# Fitting a helical minibinder to a cyanobacterial UPF0102 protein

How can a small protein cover exposed hydrophobic side chains while accommodating the polar and charged groups among them? That is the problem posed by this site on the UPF0102 protein NIES2135_38120, from Cyanobacteriota. A helix presents leucines and an isoleucine alongside glutamine, threonine and arginine, and nearby loops add further charges and an aromatic ring.

Target sequence: MLKENCFKIVPVDQQNSTSEIGTSGENFVADWLQTQGATILARNWTCRSGELDLVAQTQDQVVAFVEVKTRSRGNWDNHGALAITAAKQRKIITAAQLFLLKHPHLAHLACRFDVALVRKRGNPRTSPHLTKNQFVLQDYICDAFF

Starting binder, 82 residues: MSKEKAEKAIKIVLENKELFFTKDYAKVFAKIAQKLGLDEDDGENVALLVYEIMYRVFMASGPEEGDREIDKAAEEFRKAFQ

The two are predicted to dock like this:
């Protein structure tokens, strides 16, 4: 069965003026999700048991807990997308439940765990004329685990 | 986590086993949270219980094993708070 309500990968113009300069791939993915109609509910949300890179609510009312993986080289493959360790998955899922505890109006919505694969282009050390990093969304994987 | 709260959480788990087989385990957590009024420490304990059950049911080779694993995880949780 194909996964429902998955975002299409849409090329994004590099909009360095709308995001924090030299920022993480997380901010890039958050901006991208907003162009897809999602609302960002939280960034870098932490609890004792773990952390959540991004929490977003889709237009069709799904709460997506998004893990952002950023690399400076190479392409991702399916094994790279699935290489989130069991220990990391436990932390993400536990943190997601605690997030919903603190946001009870969301607890009735469907939720899912997504992975955004981001490649970082441009490195100030290798391109001294450039002061900014550019990010490319390599893939967005809905329901990446569980 | 008090023994009393732990028993109430276990009761909700055992009354809602089917939700673990349909991946609706967040609903189990929500039911426990709504009924018991969890603080963050109790919430963490219950979230770990729900995660452990999710994992065991996912790894189970069939519904009978999954059902037994729910019972086992609930009993382990009970023992942790006796």
């Amino acid at each position: 069965m194909l996964k429902e309500n998955c975002f299409k990968i849409v090329p994004v113009d590099q909009q360095n003026s709308t995001s924090e300069i030299g920022t993480s791939g997380e901010n890039f993915v958050a901006d991208w999700l907003q162009t897809q109609g999602a609302t960002i509910l939280a960034r870098n949300w932490t609890c004792r048991s773990g952390e959540l890179d991004l929490v977003a609510q889709t237009q069709d009312q799904v709460v997506a807990f998004v893990e952002v993986k950023t690399r400076s080289r190479g392409n991702w493959d399916n094994h790279g997308a699935l290489a989130i360790t069991a220990a990391k998955q436990r932390k993400i899922i536990t943190a997601a439940q605690l997030f919903l505890l603190k946001h009870p109006h969301l607890a009735h919505l469907a939720c899912r765990f997504d992975v955004a694969l981001v490649r970082k282009r441009g490195n100030p050390r290798t391109s001294p004329h450039l002061t900014k990093n550019q990010f490319v969304l390599q893939d967005y994987i809905c329901d990446a685990f569980f | 986590m008090s023994k009393e709260k732990a028993e109430k959480a276990i009761k909700i788990v055992l009354e809602n086993k089917e939700l673990f087989f349909t991946k609706d385990y967040a609903k189990v957590f929500a039911k426990i949270a709504q009924k018991l009024g969890l603080d963050e420490d109790d919430g963490e304990n219950v979230a770990l219980l729900v995660y452990e059950i999710m994992y065991r049911v996912f790894m189970a080779s069939g519904p009978e094993e999954g059902d037994r694993e729910i019972d086992k995880a609930a009993e382990e949780f009970r023992k942790a708070f006796q």

Every structure and change in binding described here is a computational prediction rather than an experimental observation. Each step applies one or two mutations to the best binder so far, the incumbent, and is compared with it.

## 1. A33L and L48F

Together, A33L and L48F are computed to be unfavorable. Binder A33, on helix 2, grazes target L101, while L48, on helix 3, grazes target R90 and T94. Larger side chains may crowd the interface, but the variant has no reliable placement on the target, so its contacts are unknown.

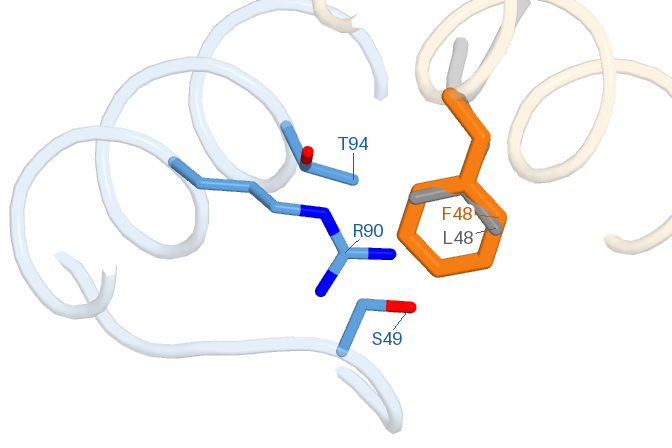
L48F beside target S49, R90 and T94, with the old side chain gray, the new one orange and target residues blue. The close-ups each come from a single predicted structure, whose polar contacts are dashed; the text counts only contacts that most of the models share.

## 2. F29Y

F29Y is expected to hurt. The original phenylalanine, on helix 2, rests against target Q97 and L101. Tyrosine adds a hydroxyl that may be costly to bury, although no dependable bound structure is available to check this.

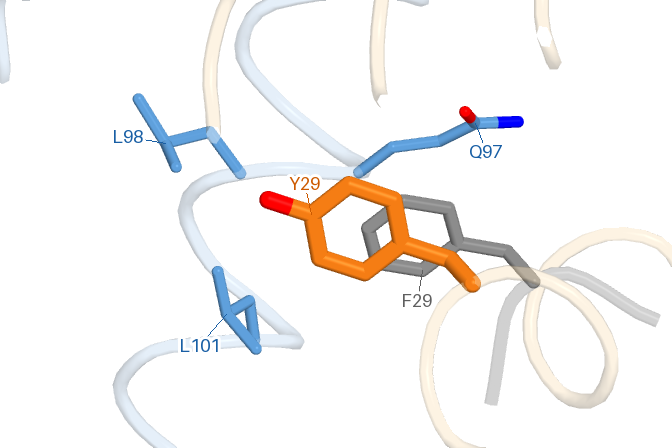
F29Y with target Q97, L98 and L101.

## 3. E40T and V50L

With E40T and V50L, both on helix 3, the design is predicted to bind more weakly. Binder E40 forms a salt bridge with target K102, and V50 lies against target Q97. Threonine removes the charge and leucine adds bulk. Either could matter, and the new geometry is uncertain.

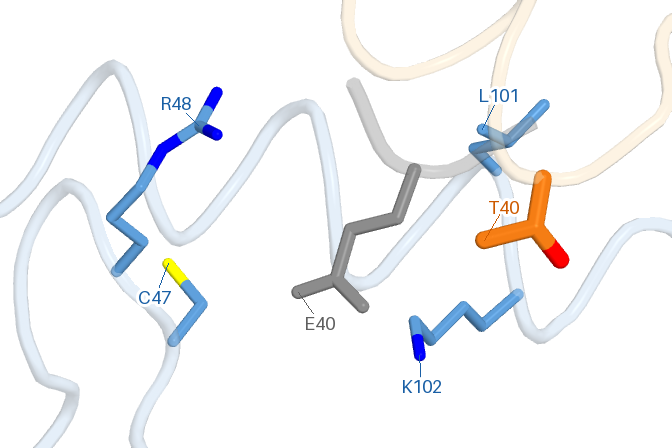
E40T with target C47, R48, L101 and K102.

## 4. F29L and A33L

The predicted effect of F29L with A33L is negative. Both helix 2 positions face target L101. Added bulk at 33 apparently cannot substitute for the ring at 29, but the new contacts are unresolved and neither mutation is isolated.

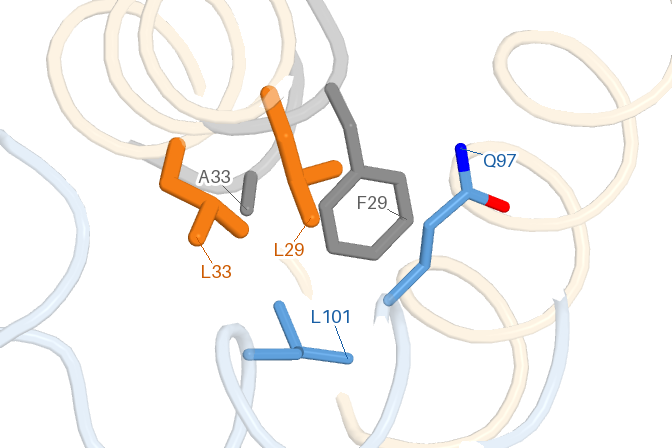
F29L and A33L with target Q97 and L101.

## 5. A47Q and M54I

Combining A47Q and M54I is expected to hurt. On helix 3, A47 nestles against target T94 and Q97, its backbone hydrogen-bonded to the latter, while M54 meets target I93 and F146. Glutamine may be too long for alanine's space, though the variant cannot be positioned with confidence.

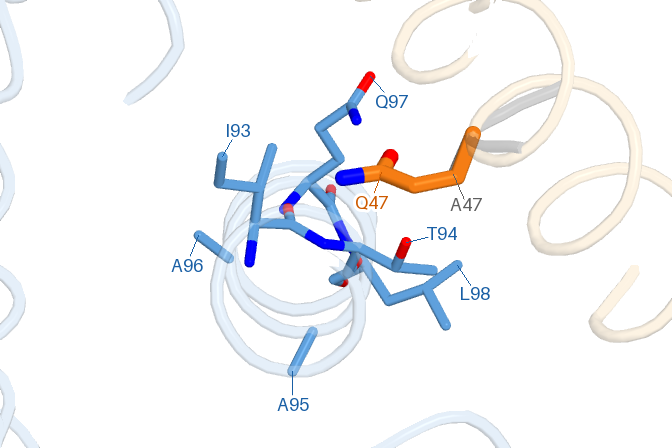
A47Q, laid onto the earlier design's pose, near target I93, T94, Q97 and L98.

## 6. F29L and E44L

F29L plus E44L is computed to be unfavorable. Binder E44, on helix 3, hydrogen-bonds to target S49, which a leucine side chain cannot do. The ring covering target Q97 and L101 also goes. Either loss could explain why no convincing complex emerges.

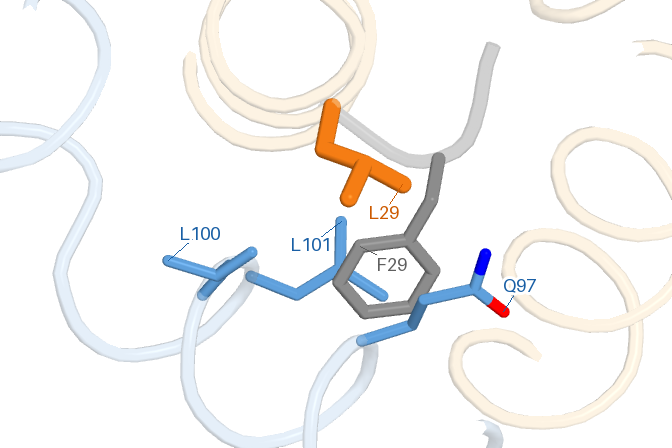
F29L with target Q97, L100 and L101.

## 7. D39P and Y55F

The variant carrying D39P and Y55F is predicted to bind more weakly. Binder D39, in a loop, skims target L101, and Y55, on helix 3, leans on target F146. Proline restricts the backbone and phenylalanine lacks the hydroxyl, but with the binding mode uncertain, the cause remains open.

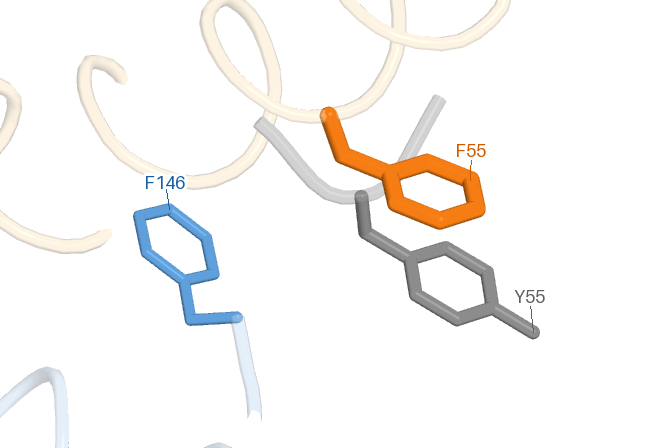
Y55F with target F146.

## 8. F29W

For F29W, the predicted effect is negative. The larger ring may not fit where phenylalanine meets target Q97 and L101, and its own contacts cannot be assigned. Together with step 2, this suggests that being aromatic is not enough here.

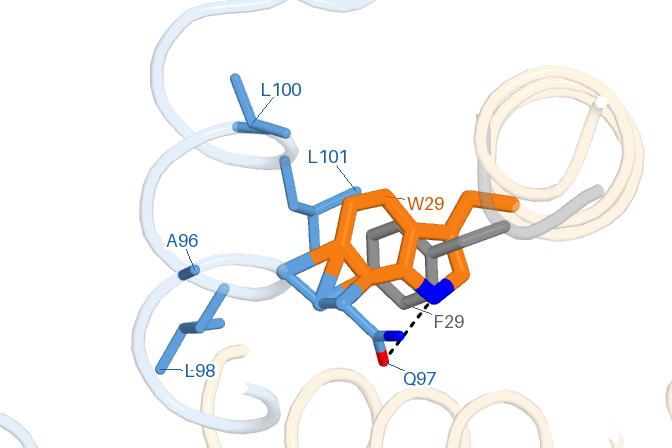
F29W near target Q97, L98, L100 and L101.

## 9. M54V

M54V is computed to be roughly neutral, so the incumbent stays. Valine still reaches target F146 but loses target I93, and the backbone hydrogen bond from binder A47 to target Q97 disappears. Methionine's full reach therefore seems dispensable.

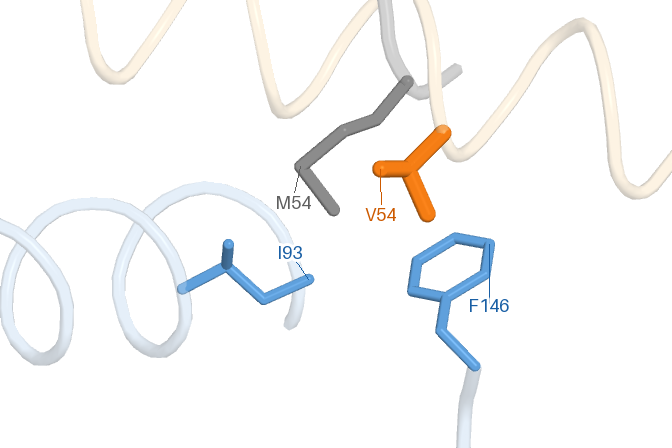
M54V with target I93 and F146.

## 10. A47N and M54W

A47N with M54W is expected to hurt. Both enlarge helix 3 side chains already touching the target, one at T94 and Q97, the other at I93 and F146. Crowding is plausible, though no trustworthy arrangement shows it.

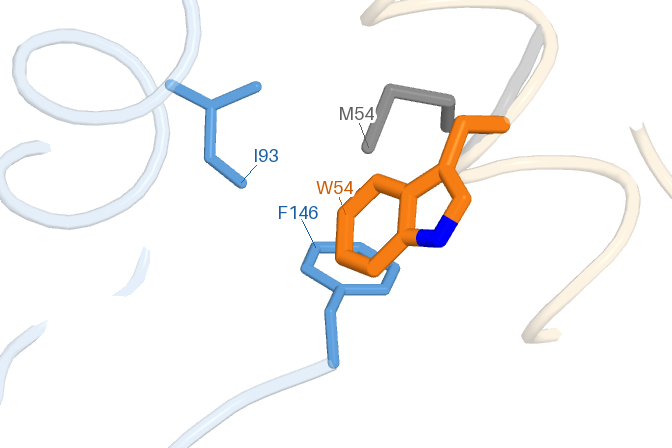
M54W, laid onto the earlier design's pose, with target I93 and F146.

## 11. A47V

A47V alone is computed to be unfavorable. Alanine sits close against target T94 and Q97, whereas the valine variant finds no clear fit. All three larger replacements appear in poorer designs, suggesting limited room, although only this step isolates the position.

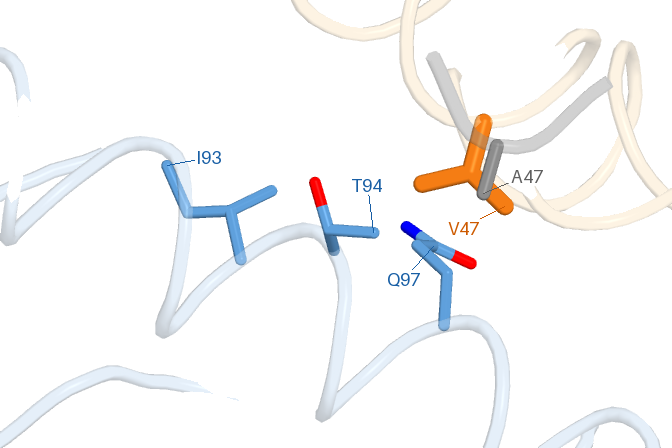
A47V with target I93, T94 and Q97.

## 12. A30V

With A30V, the design is predicted to bind far more tightly. On helix 2, alanine only brushes target A107, while valine packs against it. The extra methyl groups probably fill a hydrophobic gap, outweighing the lost contact between binder L38 and target L101. This variant replaces the starting design as the incumbent.

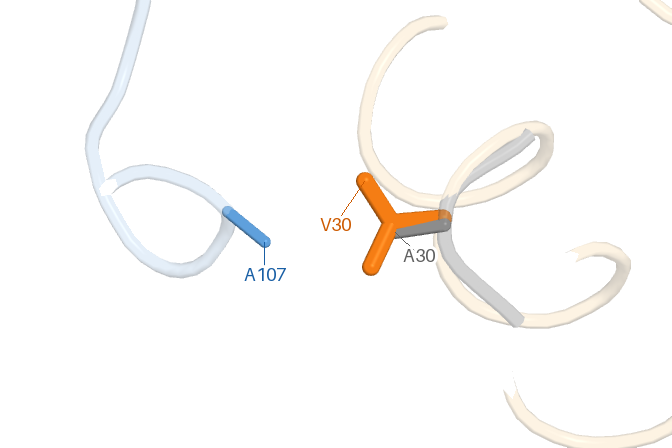
A30V with target A107.

## 13. D41E and G43A

The predicted effect of D41E with G43A is strongly positive, and both helix 3 mutations join A30V in the incumbent. Local contacts do not explain it: position 41 gives up its salt bridge with target R48, and alanine, like glycine, hardly reaches target L98 and L101.

Elsewhere, binder K23 gains a salt bridge with target D143, Y25 settles on target I93, and K27 hydrogen-bonds to the backbone of target H108, while M54 leaves target I93. Alanine favors helices more than glycine does, so it may steady helix 3 and adjust how the binder sits.

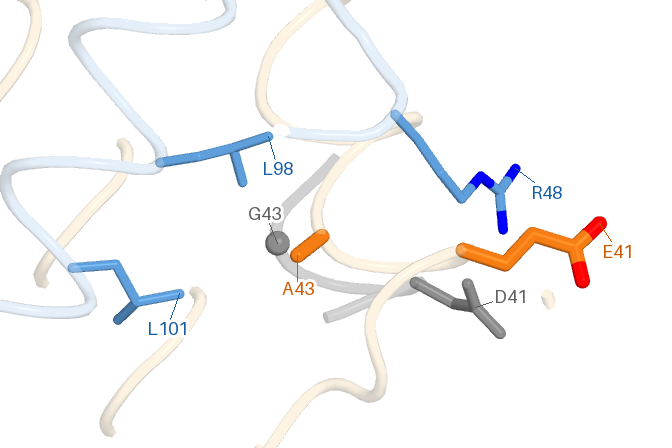
G43A and D41E with target R48, L98 and L101.

## 14. E41D

The reversal E41D is expected to make little difference, and the incumbent keeps E41. Aspartate restores the salt bridge with target R48, which glutamate only grazes, without evident benefit. Because this variant retains A43, it points to G43A as the source of the previous gain.

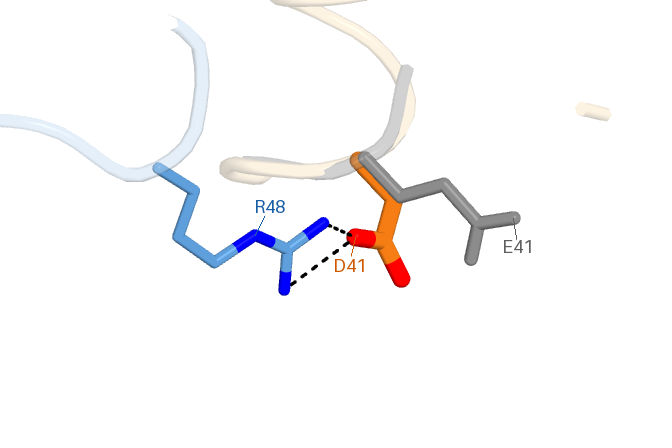
E41D with target R48.

## 15. A26I

A26I is computed to be strongly unfavorable. This helix 2 alanine lightly touches target Q97 and L100, and the isoleucine variant has no reliable bound position. The branched side chain probably lacks room: a light contact need not mean an empty pocket.

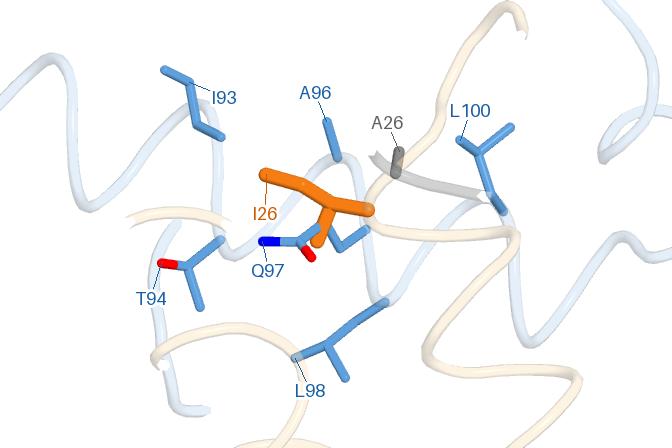
A26I, laid onto the earlier design's pose, near target I93, A96, Q97 and L100.

## 16. Q34V and F58I

Pairing Q34V with F58I is expected to hurt greatly. Binder Q34, on helix 2, skims target L101 and P104, while F58, on helix 3, rests on target F146. The new contacts are unknown, but an aromatic pairing is removed, and both replacements are β-branched, which helices tend to disfavor.

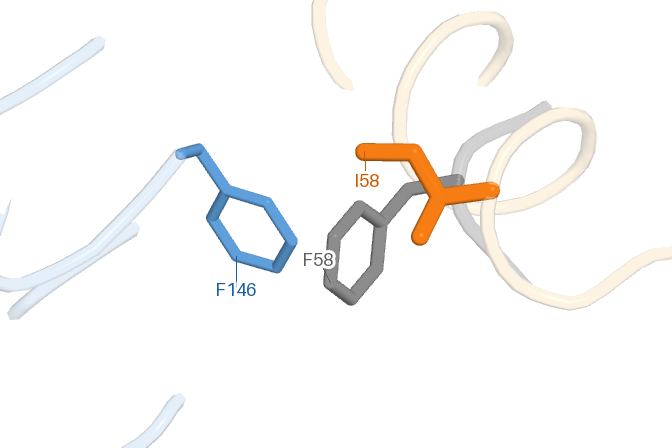
F58I, laid onto the earlier design's pose, with target F146.

## 17. A26I and F58R

With A26I and F58R, the design is predicted to bind far more weakly. Arginine replaces the ring beside target F146 with a charge, and no credible complex results. Since A26I alone is already very unfavorable, this says little about position 58.

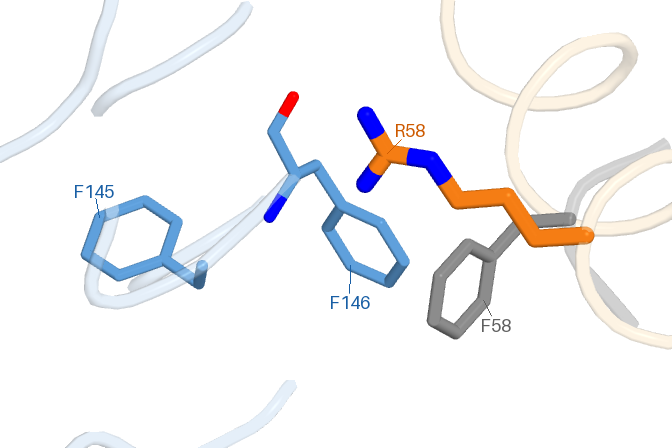
F58R, laid onto the earlier design's pose, with target F145 and F146.

## What this target wants from a binder

The best design overall is that of step 13, carrying A30V, D41E and G43A. It is predicted to bind far more tightly than the start, with a confidently modelled interface.

Final sequence: MSKEKAEKAIKIVLENKELFFTKDYAKVFVKIAQKLGLDEEDAENVALLVYEIMYRVFMASGPEEGDREIDKAAEEFRKAFQ

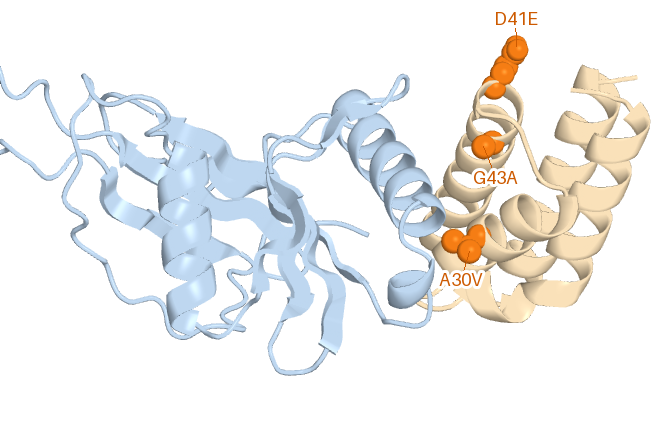
The final complex, with the target pale blue, the binder pale orange and side chains that differ from the start as orange spheres.

The predictions favor a closely fitted, largely hydrophobic face on binder helices 2 and 3. F29 covers target Q97, L98 and L101, and V30 meets target L100 and A107. Binder Y25 and Y51 contact target I93, V50 contacts target Q97, and M54, Y55 and F58 gather around target F146. Polar contacts complete the interface: binder K23 with target D143, K27 with the backbone of target H108, and E44 with target R48 and S49.

The clearest computed preferences in the binder are valine at 30, helix-favoring alanine at 43, phenylalanine at 29, and small alanines at 26 and 47. Position 41 accepts either acidic residue, and 54 tolerates valine in the starting design. Evidence for keeping E44, Y55 and F58 is less direct, since they change only alongside other mutations. The predictions favor avoiding larger rings at 29 and added bulk at 26 or 47, where the binder lies against the target helix around Q97.